# Designing a minibinder for a Fiersviridae coat protein

The target was a coat protein from Fiersviridae.

Target sequence: MAAFASVVLQDHAAVDVTFLPRNLEGGIATFVSSDGVPVNDKKITLNMGRPSATGRRKVNIKIAIPVVQDVVVAGVSRPTVVRTAYADMTFQFESTSSLTERADIRDFAYNLLGKAVIVDAIDKVEGPW

Starting minibinder: DDEEEQFQEIIFAAFAAANGDRRQFFMRIERSESESDGGRRRRIRISIFFANGNAVTMTFMFDDNPISEEDFFAQDDDDDFEDFFREFERRRRQ

Predicted starting complex, target first:
């Protein structure tokens, strides 16, 4: 059972980004990486959803990464969010699933994100076709 | 008349018979793009459905004029995997 503790991830430049626990409410854990300027905040949530009407279980992970640029508005240069990258991942399991079955789908998802066809789709916003 | 949406859906099906460690699955890649006065939104959704009833959906979205973070994080994932999974099973019977 993992504690509600910081999570360190590497970006594409292999730079460590530390997400600190911020909030745990309603079954949703929120982690934030902050540099002291709130518009730059990167956020991750982990939501252990309630079982569906059919008994299926969900684990949801959301990530929001803002891109901030200095923008001149009314003669004043201000840090402004010009776009945001979002990731939303939902795992669904039958109530009778085994640990191995759940770990397998996590491993498949992890490995798939590294495959060229998916990397091209995400990074270049291009299909393999 | 300020918004244009383009949808592209690629369905990739791969079946691997379970022989100890092999699993049957179905993968769906959806790509959409919309433009409005506020900018461009691009979305890629990757869904993997397994015959054992497990599934994962991963959505990546890039938004030039971002929606409220509050709205994004408040979204409930209501995707109806059961309807898609029923269609997958229907196709397998063929």
């Amino acid at each position: 059972m993992a504690a509600f503790a910081s999570v360190v991830l590497q970006d594409h430049a292999a730079v460590d980004v530390t997400f600190l626990p911020r909030n745990l409410e309603g079954g949703i854990a929120t982690f934030v990486s902050s540099d002291g300027v709130p518009v730059n905040d990167k956020k991750i949530t982990l939501n252990m959803g309630r079982p569906s009407a059919t008994g299926r279980r969900k684990v949801n992970i959301k990530i929001a990464i803002p891109v901030v640029q200095d923008v001149v508005v009314a003669g004043v240069s201000r840090p402004t969010v010009v776009r945001t990258a979002y990731a939303d991942m939902t795992f669904q399991f039958e109530s009778t699933s085994s640990l191995t079955e759940r770990a397998d789908i996590r491993d498949f998802a992890y490995n798939l994100l590294g495959k060229a066809v998916i990397v091209d789709a995400i990074d270049k916003v291009e299909g393999p076709w | 008349d300020d918004e244009e949406e383009q949808f592209q859906e690629i369905i990739f099906a791969a079946f691997a018979a379970a022989n100890g460690d092999r699993r049957q699955f179905f993968m769906r890649i959806e790509r959409s793009e919309s433009e409005s006065d506020g900018g461009r939104r691009r979305r890629i959704r990757i869904s993997i459905f397994f015959a054992n009833g497990n599934a994962v959906t991963m959505t990546f979205m890039f938004d030039d004029n971002p929606i409220s973070e509050e709205d994004f994080f408040a979204q409930d994932d209501d995707d109806d995997f059961e309807d898609f999974f029923r269609e997958f099973e229907r196709r397998r019977r063929q």

All structures here are computer models of the complex, and every binding outcome is a prediction rather than a measurement.

## The pairing strand and its flanks

Incorporating F50->Y, N54->W, E69->D and F72->Q into the starting design reduced predicted affinity. Binder F50 had rested against target helix residues I105 and F108, contacts the more polar tyrosine lost. Q72 kept only target A64 from a patch that had included K62, Y86 and D88. These losses may have outweighed W54's new reach to target S97 and E101. The starting design remained the template, the best design so far and the base for further mutations.

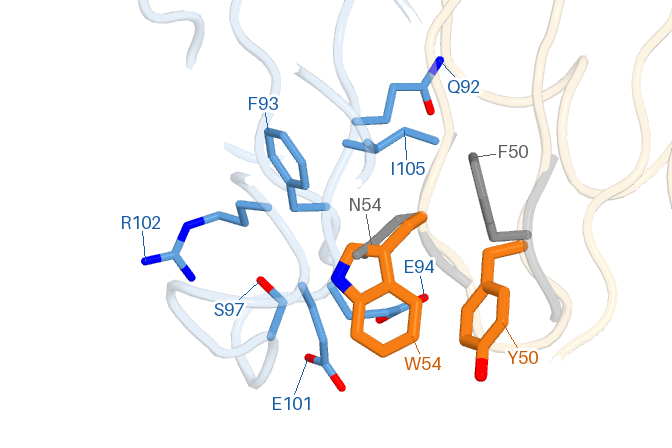
Binder N54->W and F50->Y near target F93, E101 and I105, with old side chains in gray, new ones in orange and target residues in blue. The close-ups each come from a single predicted structure, whose polar contacts are dashed; the text goes by what most predictions agree on, which may be fewer bonds.

Where R42->Y, F60->N and I67->V were made, predicted affinity slipped. F60, on the binder strand that pairs with the target's sheet, had nestled against target A87, L113 and I122. Small, polar asparagine only grazed that greasy patch, a plausible cause. V67 also lost a backbone hydrogen bond to target Y86, while Y42 gained one to target A121.

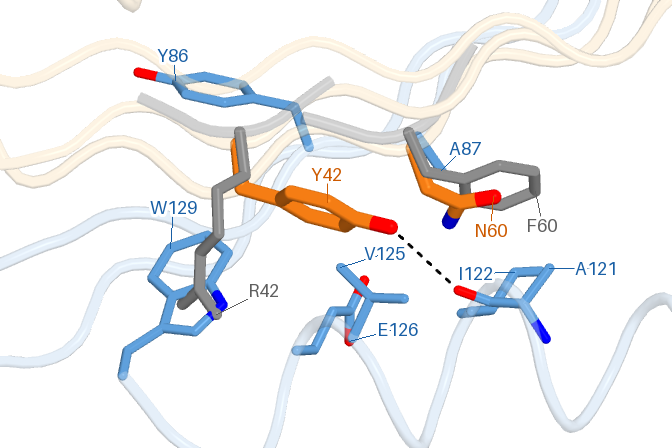
Binder F60->N and R42->Y with target A87, A121, I122 and V125.

The next variant carried G53->W, D64->L and F72->E, and was predicted to bind far more weakly than the template. No reliable complex emerged, so its contacts could not be read. Tryptophan may have crowded the spot where binder G53's backbone bonded to target R56, or glutamate may have been repelled by target D88.

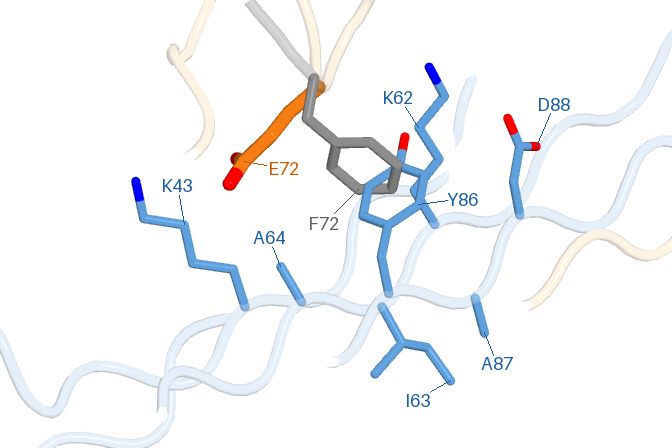
Binder F72->E with target K62, A64, Y86 and D88.

With the binder modified through R31->M, F72->M and F73->N, its computed affinity held about steady. Both phenylalanines, on the binder's first helix, gave up most or all of their contact with the target's sheet. New backbone hydrogen bonds, from binder N65 to target T84 and binder D71 to target K62, may have compensated. The template was unchanged, but these rings appeared replaceable.

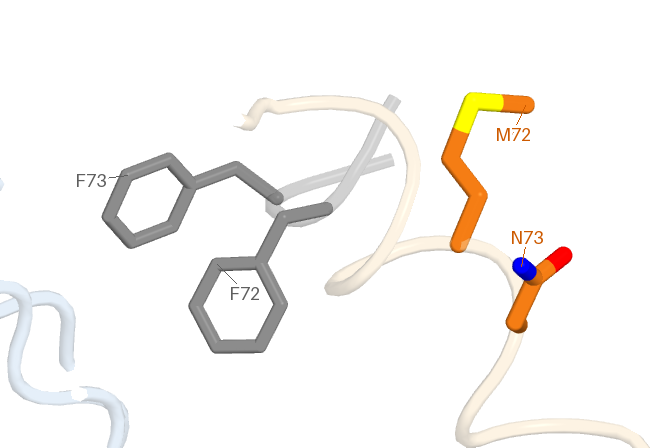
Binder F72->M and F73->N, with the old binder laid onto the new pose and no target residue near enough to draw.

## Side chains along the sheet

With A55->M and F62->L, predicted affinity increased. On the pairing strand, M55 kept its backbone bonding to target Q92 and now lay against that residue too. L62 touched target R83 as well as A85, which phenylalanine had already reached. Either could have improved the fit, and both were carried into the new template.

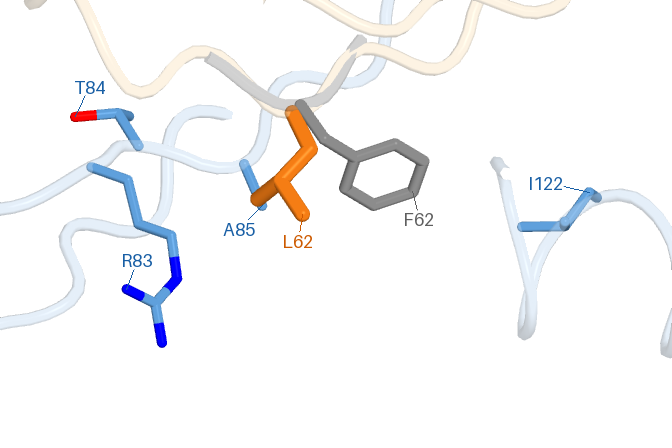
Binder F62->L with target R83, T84, A85 and I122.

When the binder took on V56->Y, L62->A and D64->N, its modelled engagement was severely impaired. Binder V56 had sat between target F91 and I105. Tyrosine also reached A109, but may have been too bulky for this space between sheet and helix. Meanwhile, alanine lost L62's hold on target R83 and A85, and N64 met R83.

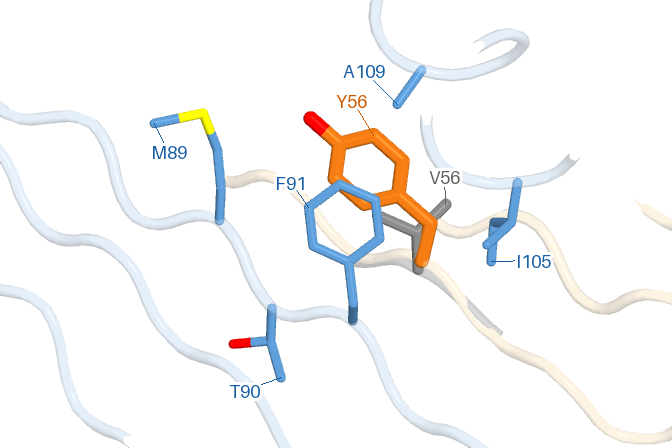
Binder V56->Y with target F91, I105 and A109.

Incorporating R43->A, N52->L, G53->A and E69->L lowered predicted affinity. Binder L69 leaned on target Y86 but could not replace glutamate's salt bridge to target K43. A53 lost the backbone hydrogen bond to target R56, perhaps because the start of this strand favors glycine's flexibility. Positions 43 and 52 had little contact before or after.

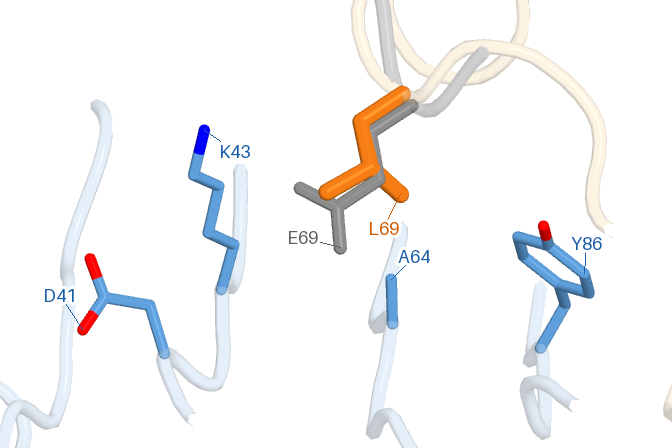
Binder E69->L with target K43, A64 and Y86.

Where F7->V, F60->K and D63->Y were made, predicted affinity fell steeply, and the model could not place the binder with confidence. Lysine would put a charge against target L113 and I122, so it was a natural suspect, consistent with the earlier asparagine. However, binder D63 had also paired with target T84, and its replacement may have contributed.

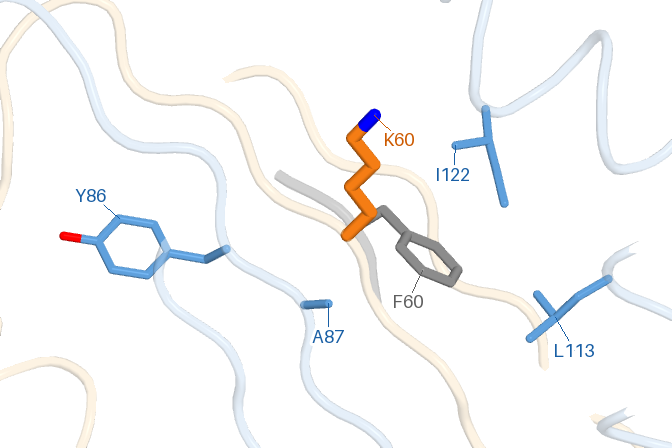
Binder F60->K with target A87, L113 and I122.

## Loops and the rim of the interface

A variant with N52->S and T57->I was predicted to bind about as strongly as the template, and was not carried forward. Binder position 57 paired with target T90 through its backbone, which isoleucine did equally well. In the binder's loop, serine brushed target E94 much as asparagine had.

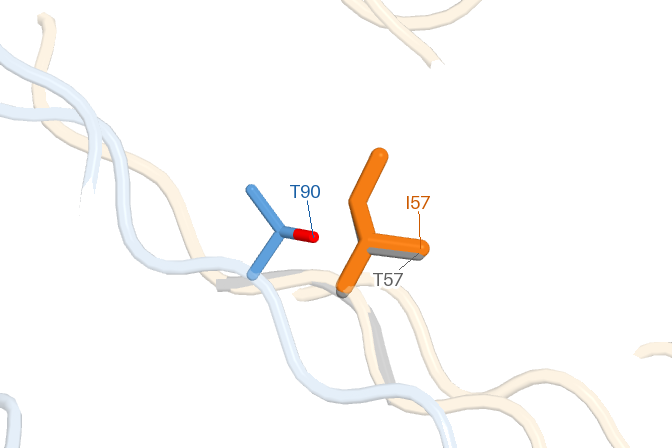
Binder T57->I with target T90.

Through I11->F, R31->K, I46->V and Q75->E, the binder changed while its computed affinity stayed about level. Binder V46 still met target helix residue I118, and E75 retained the backbone hydrogen bond to target K62. Positions 11 and 31 had little or no contact to lose.

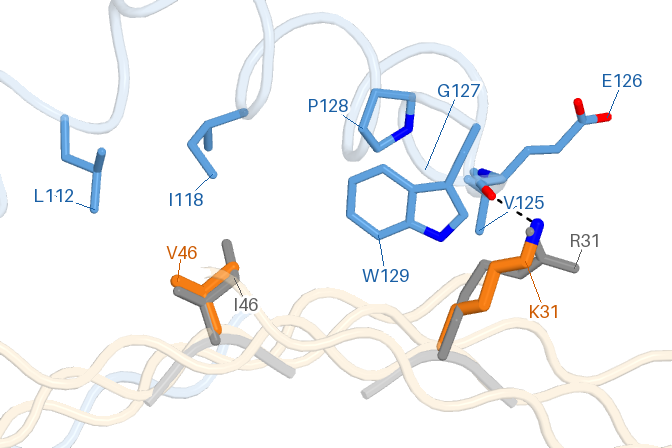
Binder R31->K and I46->V with target L112, I118 and G127.

Given D77->N and F85->E, predicted affinity stayed roughly put. Binder D77 had hydrogen-bonded to target T90 while sitting near the like-charged D88. Neutral asparagine bonded to D88 instead, apparently an even trade. Position 85, on the binder's second helix, made no lasting contact either way.

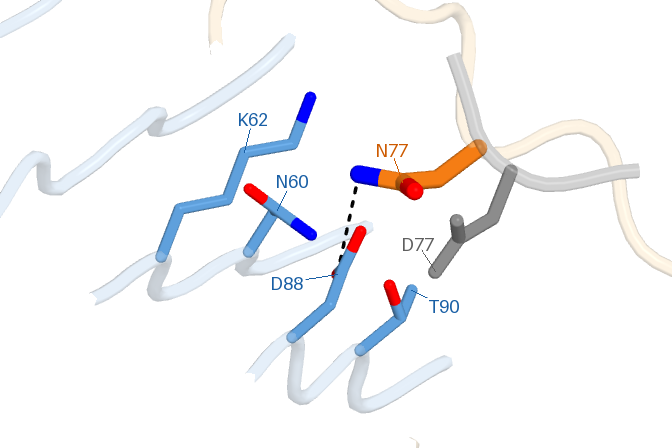
Binder D77->N with target D88 and T90.

Once the binder took on E3->D, I10->H, N52->K and D64->V, its modelled engagement was impaired. The contacts did not explain this. Binder K52 gained a salt bridge to target E101, V64 skimmed target V82 and R83 as before, and the other two positions were peripheral.

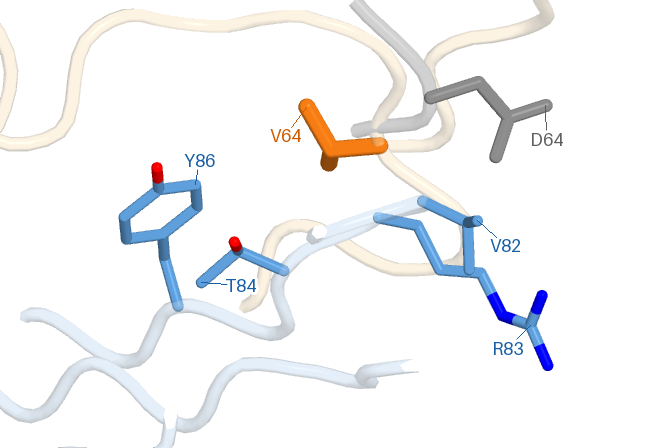
Binder D64->V with target V82 and R83.

## The binder's helices and outer strands

Incorporating F72->V, D77->K and D79->E reduced predicted affinity. Binder V72 kept only target Y86, K77 lost the hydrogen bond to target T90, and E79 lost aspartate's links to target K58 and Q92. Since an earlier variant had tolerated losing F72, the loss of these polar anchors may have mattered too.

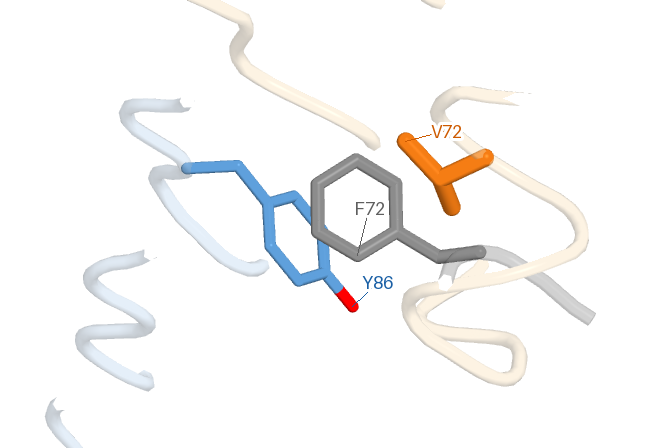
Binder F72->V with target Y86, the old binder laid onto the new pose.

Where R31->H, F50->W, M61->L and E69->F were made, computed affinity slipped. Binder W50 and L61 kept their predecessors' contacts, and H31 settled against target W129. F69 spread over target K43, A64 and P66 but gave up the salt bridge, suggesting that added surface could not substitute for the charge pair.

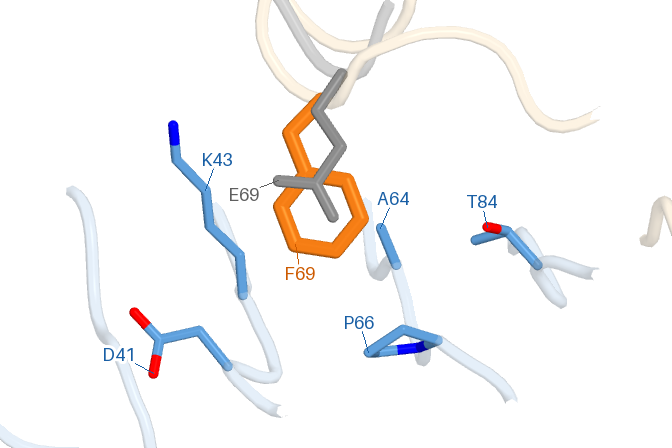
Binder E69->F with target K43, A64 and P66.

The variant with F7->G, Q8->R, R43->M and S68->A was predicted to bind more strongly and became the template. None of the new side chains did more than brush the target, although binder I29 regained contact with target I118. The contacts offered little explanation, and the effect may have come through the binder's own fold.

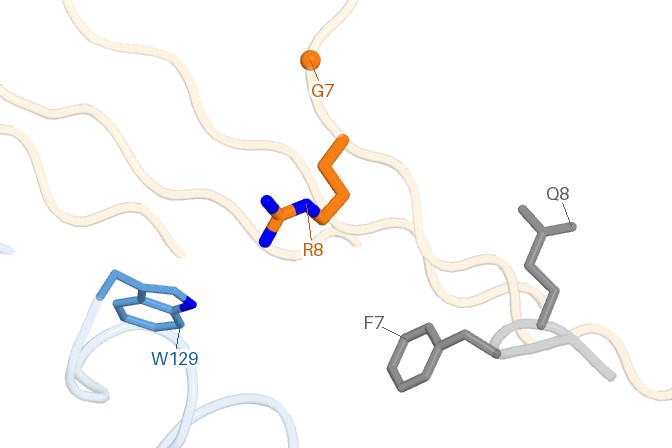
Binder F7->G and Q8->R with target W129, the old binder laid onto the new pose.

With the binder modified through Q75->R and D77->N, predicted affinity held about steady, and the template stayed. Binder R75 kept the backbone bond to target K62, and N77 kept hydrogen bonds to target N60 and T90. Again, removing the charge near target D88 brought no clear benefit.

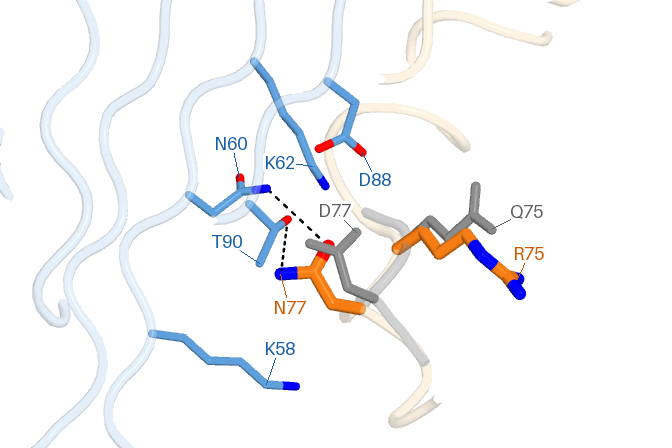
Binder D77->N and Q75->R with target N60, K62, D88 and T90.

With T57->I, D64->E and F85->E, predicted affinity increased, and all three were kept. Binder E85 formed a salt bridge with target R56, and binder D77 gained one with K58, although G53 lost its bond to R56. I57 and E64 behaved like their predecessors. The new charge pairs may explain the gain, but T57->I and F85->E had each appeared in neutral variants of the previous template, so no single mutation earned the credit.

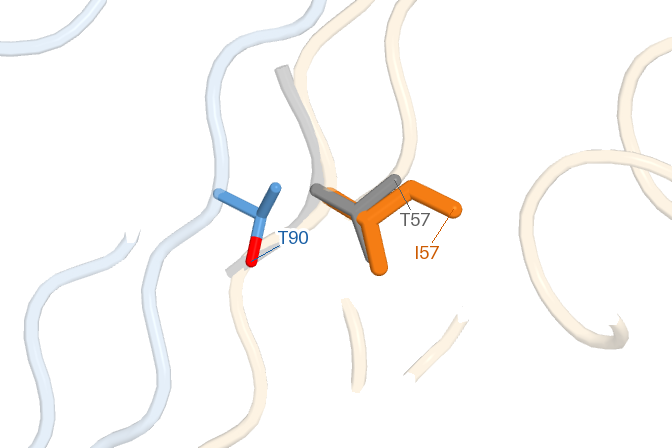
Binder T57->I with target T90.

## What this target wants

That last variant was the best overall, with a confidently modelled interface and far stronger predicted binding than the starting design. It carried F7->G, Q8->R, R43->M, A55->M, T57->I, F62->L, D64->E, S68->A and F85->E.

Final sequence: DDEEEQGREIIFAAFAAANGDRRQFFMRIERSESESDGGRRRMIRISIFFANGNMVIMTFMLDENPIAEEDFFAQDDDDDFEDFEREFERRRRQ

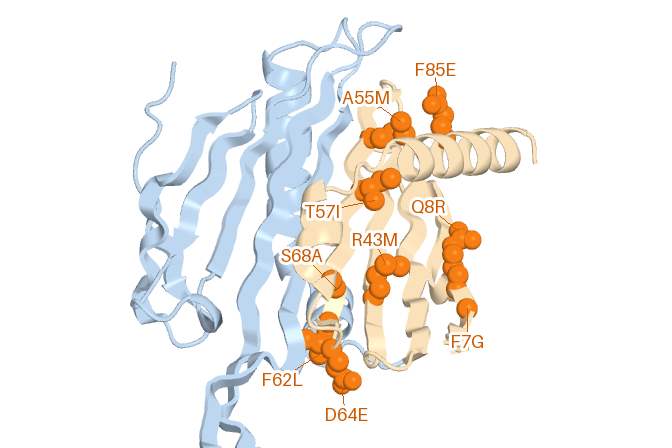
The final complex, with the target in pale blue, the binder in pale orange and side chains that differ from the start as orange spheres.

The predictions favored a binder that extends the target's sheet, with positions 55, 57, 59, 61 and 63 pairing through their backbones with target Q92, T90, D88, Y86 and T84. Between them, the preferred side chains were hydrophobic: compact V56 against target F91, M58 against M89 and L113, F60 against A87, L113 and I122, and L62 against R83 and A85. Binder F50 covered target I105 and F108, while M27, I29, I44 and I46 lined the target's helical surface from L112 to A121.

On the sheet's other face, the favored design set acids against the target's basic residues: binder E69 with K43, D77 and D78 with K58, and E85 with R56. Position 77 also accepted asparagine. Binder F72 and F73 covered the area around target K62, though one variant managed without them.

The predictions argued against polar or charged residues at binder position 60, a large ring at 56, alanine at 62, lysine at 77, and replacing F50, G53 or E69. Each of those changes came with other mutations, so these cautions are inferences about the individual positions.